# Fitting an antibody to the cold-shock domain of Lin28B

The starting design is an antibody Fv whose loops lie across the β-strands of the cold-shock domain of human protein lin-28 homolog B (Lin28B), an RNA-binding protein. All structures and outcomes here are computed from a structural model, so they are plausible but untested.

Target: RGTGHCKWFNVRMGFGFISMINREGSPLDIPVDVFVHQSKLFMEGFRSLKEGEPVEFTFKKSSKGLESIRVTGP

Starting design: VH: EVQLVQSGAEVKKPGSSVKVSCKASGGTFSFSATSWVRQAPGQGLEWMGAIFPMVDGTNYAQKFQGRVTITADESTSTAYMELSSLRSEDTAVYYCARGFASLMSLFYWGQGTLVTVSS VL: NFMLTQPHSVSESPGKTVTISCTRSSGDGKVKYVQWYQQRPGSAPTTVIYENSKRMSGVPDRFSGSIDSSSNSASLTISGLKTEDEADYYCQSLDFDLLEVVFGGGTKLTVL

Structure prediction before any mutation:
Amino acid sequence: RGTGHCKWFNVRMGFGFISMINREGSPLDIPVDVFVHQSKLFMEGFRSLKEGEPVEFTFKKSSKGLESIRVTGP
Amino acid sequence: EVQLVQSGAEVKKPGSSVKVSCKASGGTFSFSATSWVRQAPGQGLEWMGAIFPMVDGTNYAQKFQGRVTITADESTSTAYMELSSLRSEDTAVYYCARGFASLMSLFYWGQGTLVTVSS
Amino acid sequence: NFMLTQPHSVSESPGKTVTISCTRSSGDGKVKYVQWYQQRPGSAPTTVIYENSKRMSGVPDRFSGSIDSSSNSASLTISGLKTEDEADYYCQSLDFDLLEVVFGGGTKLTVL
């Protein structure tokens, strides 16, 4: 589980990245990028994120890196 | 450390196509993208497009849309760029480069492939 | 799309400091997530700075990067200039709406 903000999200390609600033309840010294696919956005209306938008999310470590499982607003 | 090795120089006639390969070796890093960038003699860098394995997708610069195709073969760790309908102004060194998709950074560059288009 | 404008050339003496600017042209778009590349003649580019100010491994700390929000520009600063720093330098940012890489026009650095 983590919190942070949207780094960027591209609607046409259906993906983007979150800059995670808190991990497992602890602040990170250096933010970590987390992949987010459009299908993992759980919010009302059109599933997208705007740059800087604060988010709460769950994530997993895959062979490709950290990727979001469920992304919501604060 | 990632190393990118490209196929050799080519001389092409106008109207033809060229396909350049880029084989990656060494380590890997999270959510990378592979870009193709060209540089005409005495000119600056020009981004052509990229492939994004994490979404099985490609994106091309508007200037090259319809003429460029970027593909990858994961079993050989090789990316390809094909440019069709070649003109003399396509004479350039073509680079592959790999970096974080989150920044579209270009941390590791191939050695470059000179493509000369002449009659 | 937006443009990134760099000076065509800069020059300075060994031991001195030079700053190369990179200005974004777009009206309401802000410059961010800037990379800097060094290219010596006959060679592929190499990355010196990424994400505005982070140095790539092996890059001397006399290379630094910064953002100036008021002028909507990024800067590469090289202190203690050495003759080996003579190269072309490119800034780069991302157009997030198009998901396209944008390069500056490049700056030729001469160390006299």

Binder residues carry the prefix HC (heavy chain) or LC (light chain), and residues without one belong to the target. Numbering is sequential along each chain and follows no antibody scheme.

The heavy chain covers an aromatic patch formed by the target's Phe15, Phe17 and Phe35, while HC Ser102 hydrogen-bonds to Trp8 and Asp33. The light chain gathers around Trp8 and offers backbone hydrogen bonds to Asn10. Charged target residues, including Lys7, Arg12 and Glu51, find polar partners. Each candidate is made from, and compared with, the best design so far, called the incumbent.

## The aromatic patch and its rim

With HC S30G/M54V/F107L, computed binding is essentially unchanged, so the starting design remains the incumbent. HC Gly30 gives up the serine's hydrogen bond to the Lys64 backbone, and HC Phe31 loses its own backbone bond there. HC Val54 meets Phe35 as the longer methionine does, and HC position 107 has no steady contact either way.

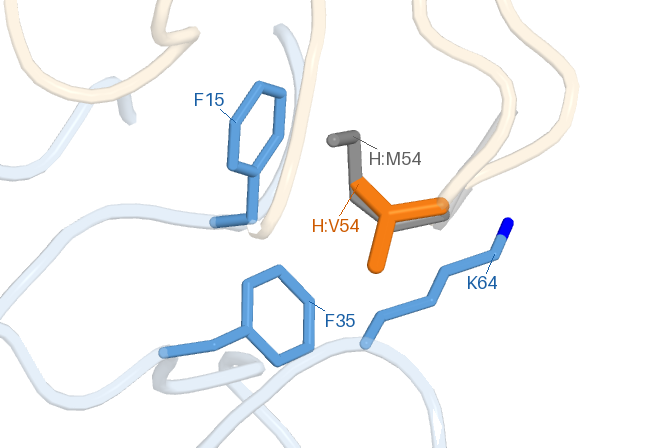
HC M54V near Phe15, Phe35 and Lys64, with the old side chain in gray, the new one in orange and target residues in blue. In every panel, a dashed line is a polar contact in that particular model; the description keeps to bonds found in a majority of the models.

HC V55M/A101F/S102K is expected to reduce affinity sharply. The model cannot place this candidate reliably, so its contacts are unknown. The original residues are small and sit against the aromatic patch, which suggests that enlarging them all overcrowds the interface.

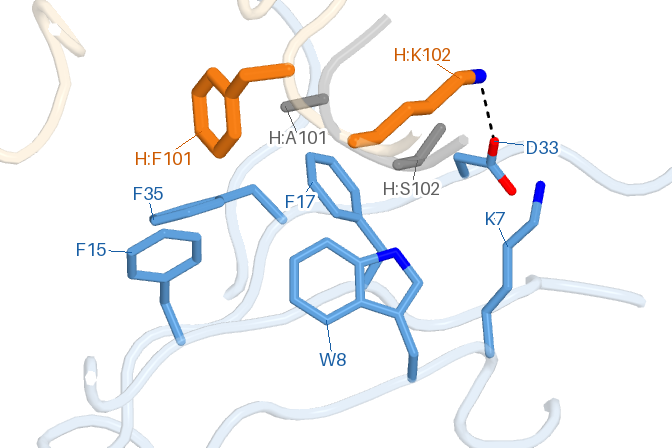
HC A101F/S102K with Trp8, Phe15, Phe17, Asp33 and Phe35.

Combining HC F52Y/P53R with LC F96K lowers predicted affinity. HC Tyr52 still lies against Met13 and Phe15, LC Lys96 keeps the Trp8 and Asn10 contacts, and HC Arg53 newly reaches Lys64. That brings positive side chains together, and HC Ser30 loses its hydrogen bond to Lys64. Either could contribute.

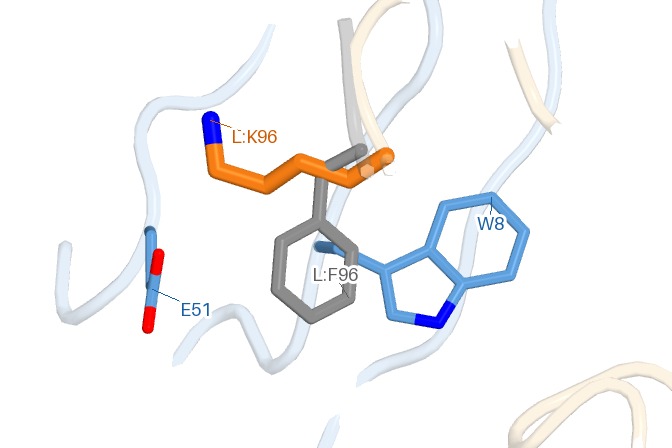
LC F96K beside the target's Trp8 and Glu51.

For HC S30G/A101L, computed binding goes down slightly. HC Leu101 spans Phe15 and Phe17, where alanine reaches only Phe17. However, the HC Ser30 hydrogen bond disappears, HC Val55 leaves Phe35 and LC Leu99 leaves Asn10, so losses elsewhere may outweigh the added hydrophobic contact.

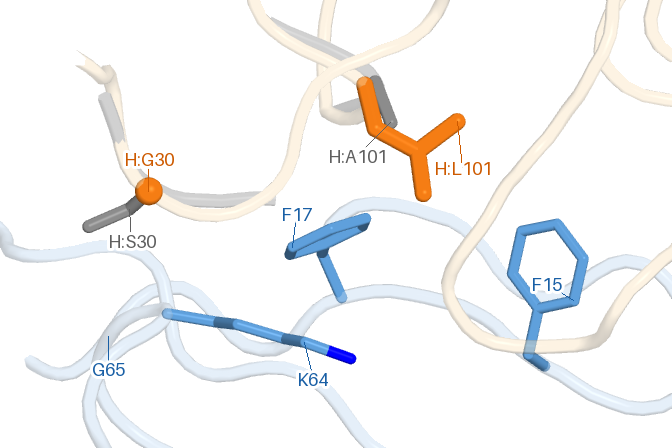
HC S30G/A101L with Phe15, Phe17, Lys64 and Gly65.

The candidate HC F31Y/F52Y/S102F is predicted to be strongly deleterious. HC Tyr31 stays on Phe17 and Phe35 but trades a backbone bond with Lys64 for a hydrogen bond to the Leu66 backbone, while HC Tyr52 keeps the same partners. HC Phe102 puts a nonpolar ring against Asp33 in place of a hydrogen-bonding hydroxyl. Covering a carboxylate without giving it a partner is usually costly, making this a plausible cause.

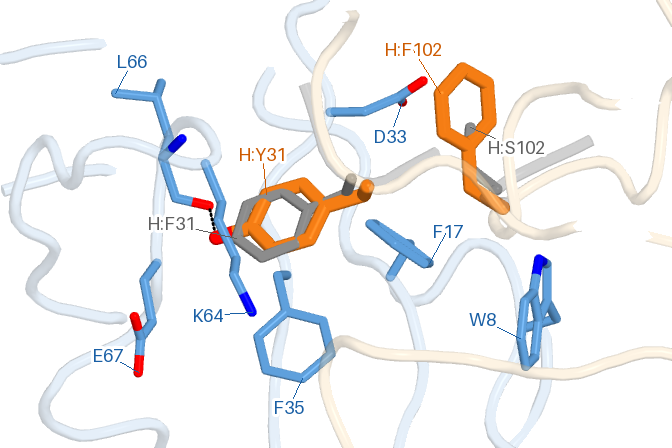
HC F31Y/S102F among Trp8, Phe17, Asp33, Phe35, Lys64 and Leu66.

Pairing HC M54I with LC D28N/Y33F is expected to reduce affinity. HC Ile54 retains Phe35 and adds Lys64, LC Phe33 rests on Lys7 as the tyrosine does, and LC position 28 makes no lasting contact. These contacts do not explain the decline.

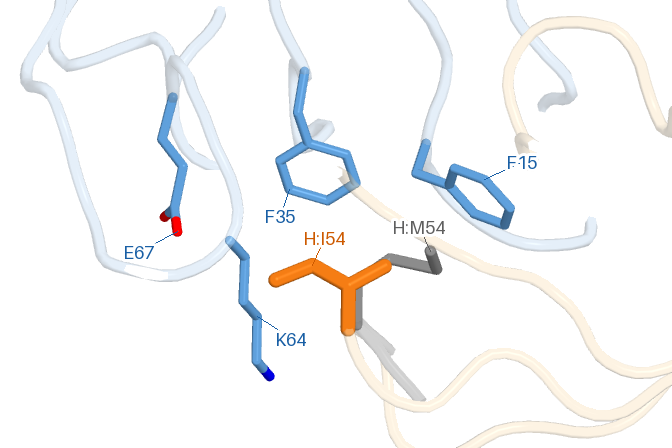
HC M54I near Phe15, Phe35, Lys64 and Glu67.

## Around Trp8, Asn10 and Arg12

With HC S30W/F52Y/N59Q, predicted affinity is lower. The mutated positions keep their partners: HC Trp30 bonds to Lys64 through its backbone, HC Tyr52 covers Met13 and Phe15, and HC Gln59 bonds to Arg12. Farther away, LC Phe96 and LC Asp97 lose their backbone hydrogen bonds to Asn10, suggesting that heavy-chain mutations can disturb how the light chain sits.

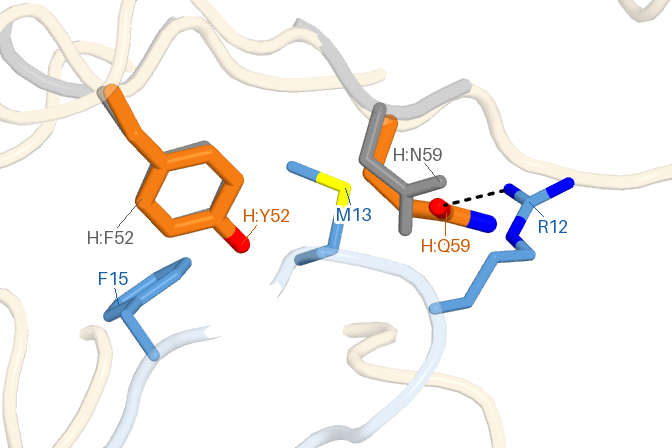
HC F52Y/N59Q beside Arg12, Met13 and Phe15.

When HC S30G/M54V is joined by LC F96T, computed binding goes up slightly, and this candidate becomes the incumbent. LC Thr96 preserves the Trp8 contact and the backbone bond to Asn10, while LC Tyr33 gains contact with Trp8 and a hydrogen bond to the Lys7 backbone. The heavy-chain pair again keeps Phe35 and sheds the Lys64 hydrogen bonds. That pair was neutral alongside HC F107L, so the smaller threonine may help by leaving room around Trp8, though the comparison does not fully isolate it.

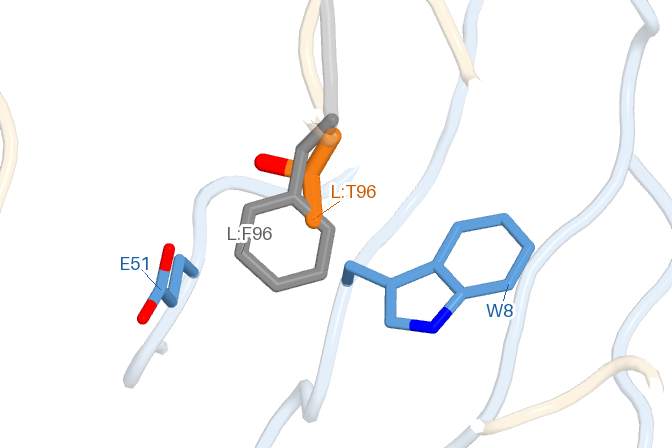
LC F96T beside the target's Trp8 and Glu51.

HC G30E/F31L with LC L99T is predicted to be mildly deleterious. HC Glu30 gains a salt bridge to Lys61, but HC Leu31 lacks the phenylalanine's reach to Phe35, Leu66 and Glu67. LC Thr99 gives up Met13 and Phe15 and hydrogen-bonds to Asn10, which loses its bonds to LC Thr96 and LC Asp97. The new polar contacts apparently fall short of repaying these losses.

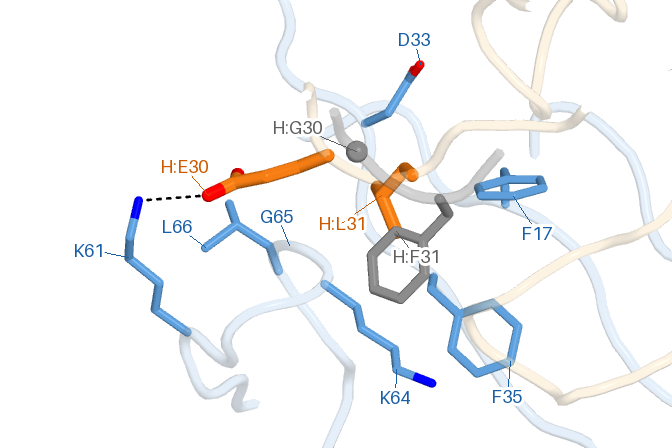
HC G30E/F31L with Phe17, Asp33, Phe35, Lys61 and Lys64.

Combining HC A101L/L103S and LC L94M is expected to enhance affinity slightly, and all three mutations are carried forward. HC Leu101 again extends onto Phe15, this time without HC Val55 leaving Phe35. HC Ser103 drops a marginal contact with Lys7, and LC Met94 stays against Trp8. Fuller coverage of the aromatic patch may explain the gain, although the earlier result with HC A101L suggests that the accompanying mutations matter.

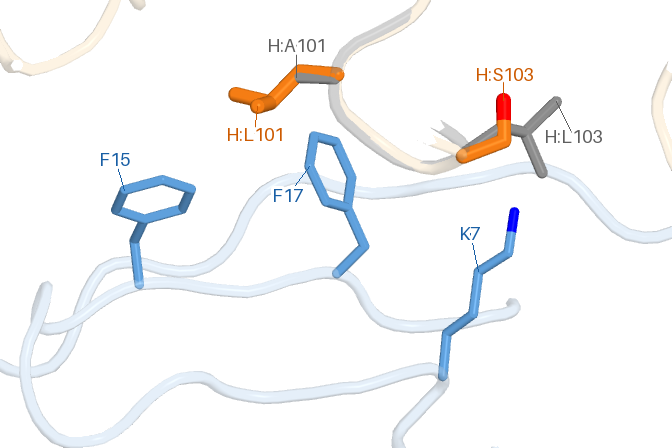
HC A101L/L103S with Lys7, Phe15 and Phe17.

For HC N59E plus LC L99R, computed binding goes down steeply. HC Glu59 turns a hydrogen bond with Arg12 into a salt bridge. LC Arg99, however, abandons the leucine's contacts with Trp8, Met13 and Phe15 and brings its positive charge close to Arg12. LC Thr96 also loses Trp8 and Asn10. Repulsion and a broken hydrophobic cluster probably outweigh the new ion pair.

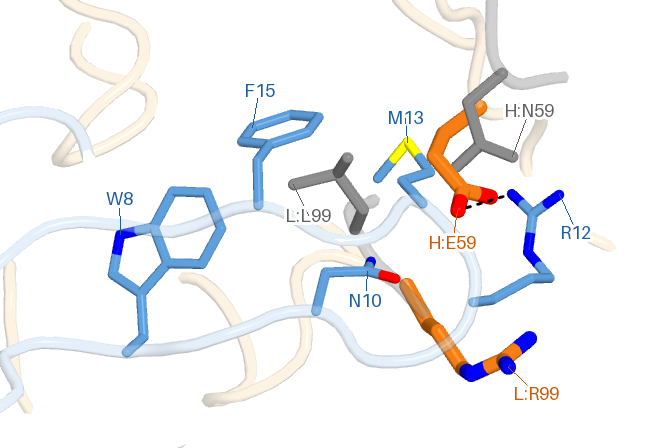
HC N59E and LC L99R among Trp8, Asn10, Arg12, Met13 and Phe15.

## Asp33, Phe17 and the loops around them

HC G30M/S102Y with LC D97Y gives much lower predicted affinity. HC Met30 adds contacts from Ser63 to Gly65, and LC Tyr97 preserves the backbone bond to Asn10. HC Tyr102 presses against Asp33 without the serine's hydrogen bond, while HC Phe31 loses Leu66 and HC Val55 loses Phe35. Tyrosine has a hydroxyl too, but presumably holds it too far out to replace serine's.

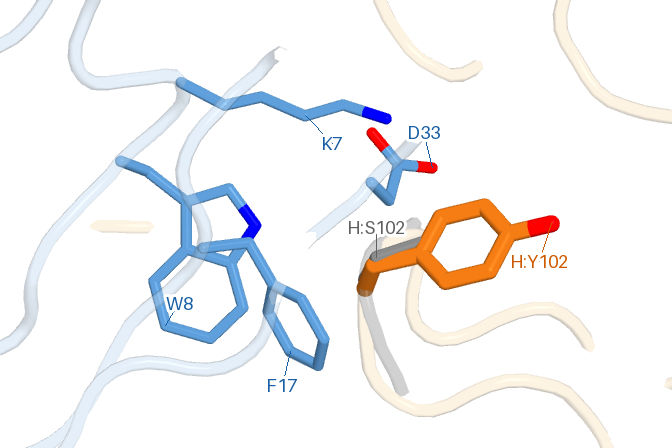
HC S102Y with Lys7, Trp8, Phe17 and Asp33.

HC F107L together with LC M56F is predicted to be slightly beneficial, making this the new incumbent. Neither position touches the target consistently, before or after. An indirect effect on loop shape is possible, but the contacts offer no explanation.

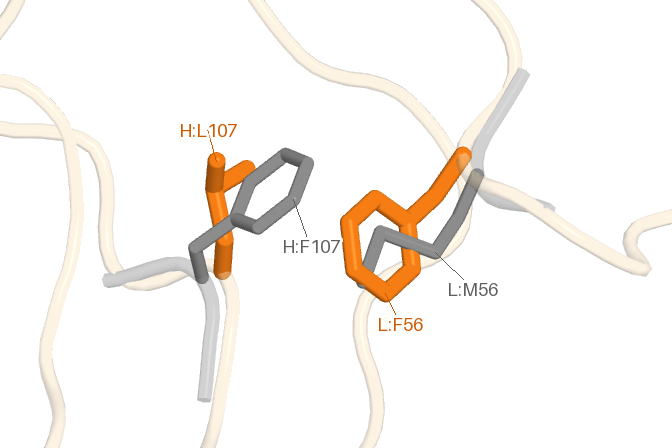
HC F107L and LC M56F, with no target residue close enough to be drawn.

With HC S102Y and LC T96S, computed binding goes down. LC Ser96 keeps the threonine's contacts, whereas HC Tyr102 again lacks the hydrogen bond to Asp33. HC Phe52 also slips off Phe15 and LC Tyr33 loses its bond to Lys7, consistent with a bulky ring disturbing the wider fit.

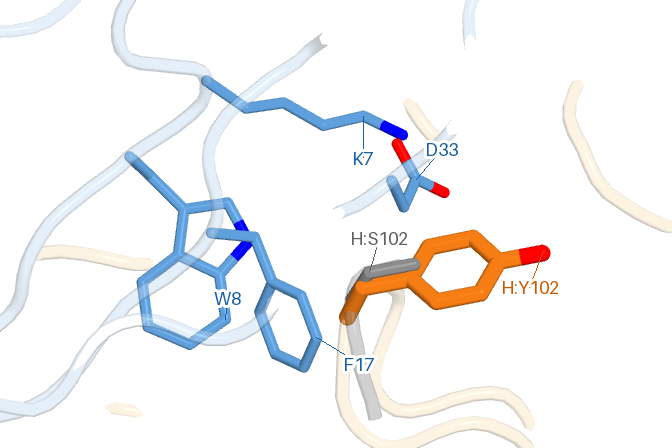
HC S102Y beside Lys7, Trp8, Phe17 and Asp33.

The candidate HC F31Q/T34I is expected to reduce affinity a little. HC Gln31 still touches Phe17 and Phe35 and adds hydrogen bonds to the Lys64 and Leu66 backbones, but loses the ring's close fit against Leu66 and Glu67. HC position 34 has no steady contact, and elsewhere HC Phe52 loses Phe15. The amide's bonds may compensate only partly for the missing ring.

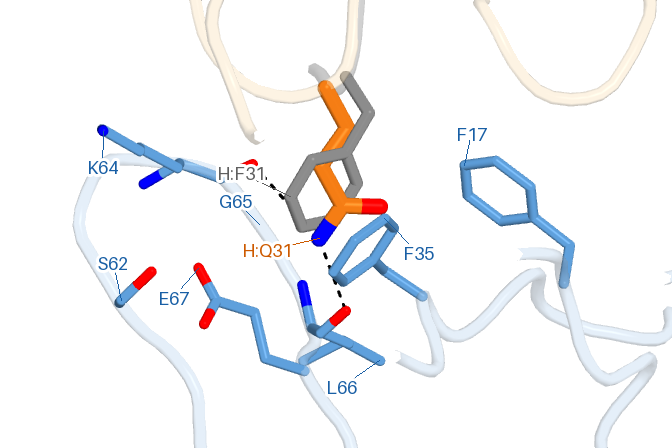
HC F31Q among Phe17, Phe35, Lys64, Leu66 and Glu67.

## From Lys7 and Trp8 to Phe15

For HC S32D with LC Y33L, predicted affinity is slightly higher, and the candidate takes over as incumbent. Neither residue at HC position 32 holds a contact with the target. LC Leu33 stays against Lys7 but gives up the tyrosine's hydrogen bond and its Trp8 contact. Those interactions appear dispensable, though their loss does not explain a gain.

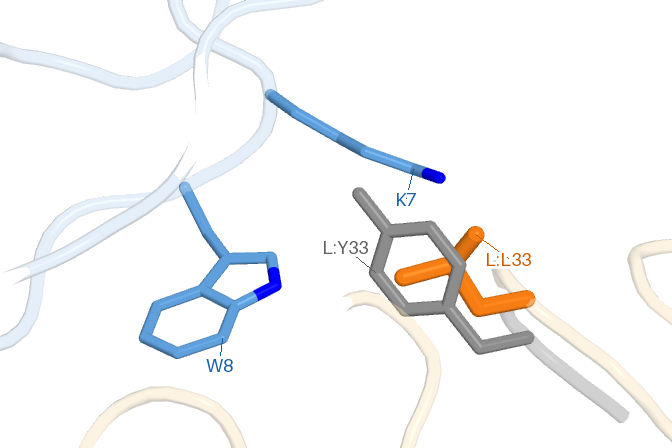
LC Y33L next to Lys7 and Trp8.

HC L101M plus LC T96Y is predicted to be deleterious. HC Met101 still spans Phe15 and Phe17, and LC Tyr96 retains Trp8 and Asn10. With the partners unchanged, the cause is unclear, although methionine's flexibility or the return of a large ring beside Trp8 could play a part.

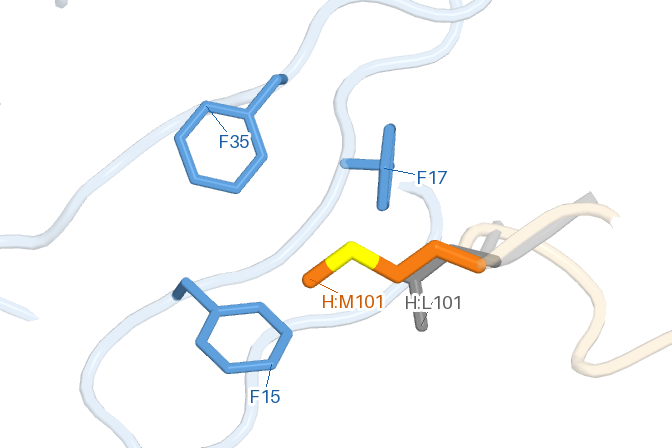
HC L101M with Phe15, Phe17 and Phe35.

Combining HC F52Y with LC V31I/T96S is predicted to be neutral, so the incumbent stays. HC Tyr52 loses Phe15 and only grazes Met13, LC position 31 has no steady contact, and LC Ser96 behaves like the threonine. HC F52Y and LC T96S both appeared in poorer candidates, and their tolerance here cautions against blaming every mutation in a losing set.

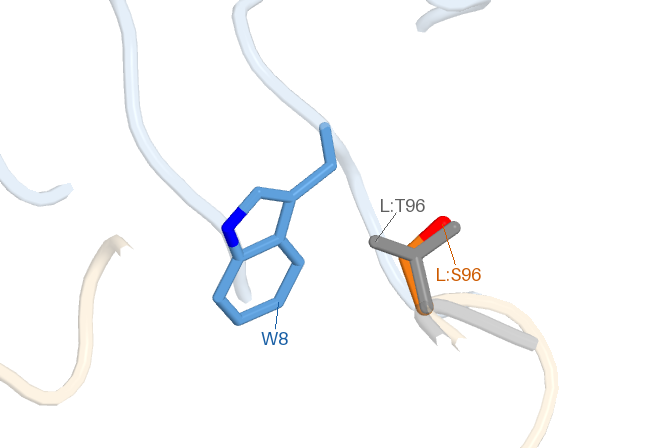
LC T96S next to Trp8.

## The whole interface

The best design carries HC S30G/S32D/M54V/A101L/L103S/F107L and LC Y33L/M56F/L94M/F96T. Each accepted step is slight, yet its predicted affinity is far higher than that of the starting design, and its interface is modelled with confidence.

Final design: VH: EVQLVQSGAEVKKPGSSVKVSCKASGGTFGFDATSWVRQAPGQGLEWMGAIFPVVDGTNYAQKFQGRVTITADESTSTAYMELSSLRSEDTAVYYCARGFLSSMSLLYWGQGTLVTVSS VL: NFMLTQPHSVSESPGKTVTISCTRSSGDGKVKLVQWYQQRPGSAPTTVIYENSKRFSGVPDRFSGSIDSSSNSASLTISGLKTEDEADYYCQSMDTDLLEVVFGGGTKLTVL

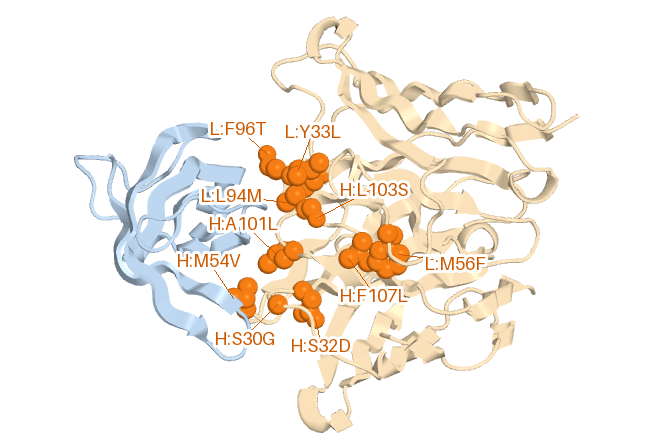
The final complex, with the target in pale blue, the binder in pale orange and side chains that differ from the start as orange spheres.

Because the mutations come in groups, preferences at single positions remain inferences. The predictions favor hydrophobic cover for the target's exposed aromatic rings. HC Phe31 spans Phe17, Phe35 and the stretch from Lys64 to Glu67, while HC Phe52, HC Val54, HC Val55 and HC Leu101 cover the rest of the patch. LC Leu99 bridges Trp8, Met13 and Phe15, with LC Met94 also against Trp8. At LC position 96, a compact threonine or serine seems sufficient.

Among the polar contacts, the predictions favor a small serine at HC position 102 that can bond to Asp33, and a light-chain loop whose backbone meets Asn10 at LC positions 96 and 97. HC Asn59 keeps its hydrogen bond to Arg12, and LC Lys32 its salt bridge to the target's Glu51. The changes to avoid are bulky residues at HC position 102, a positive charge at LC position 99 beside Arg12, and new salt bridges or hydrogen bonds that come at the expense of hydrophobic cover.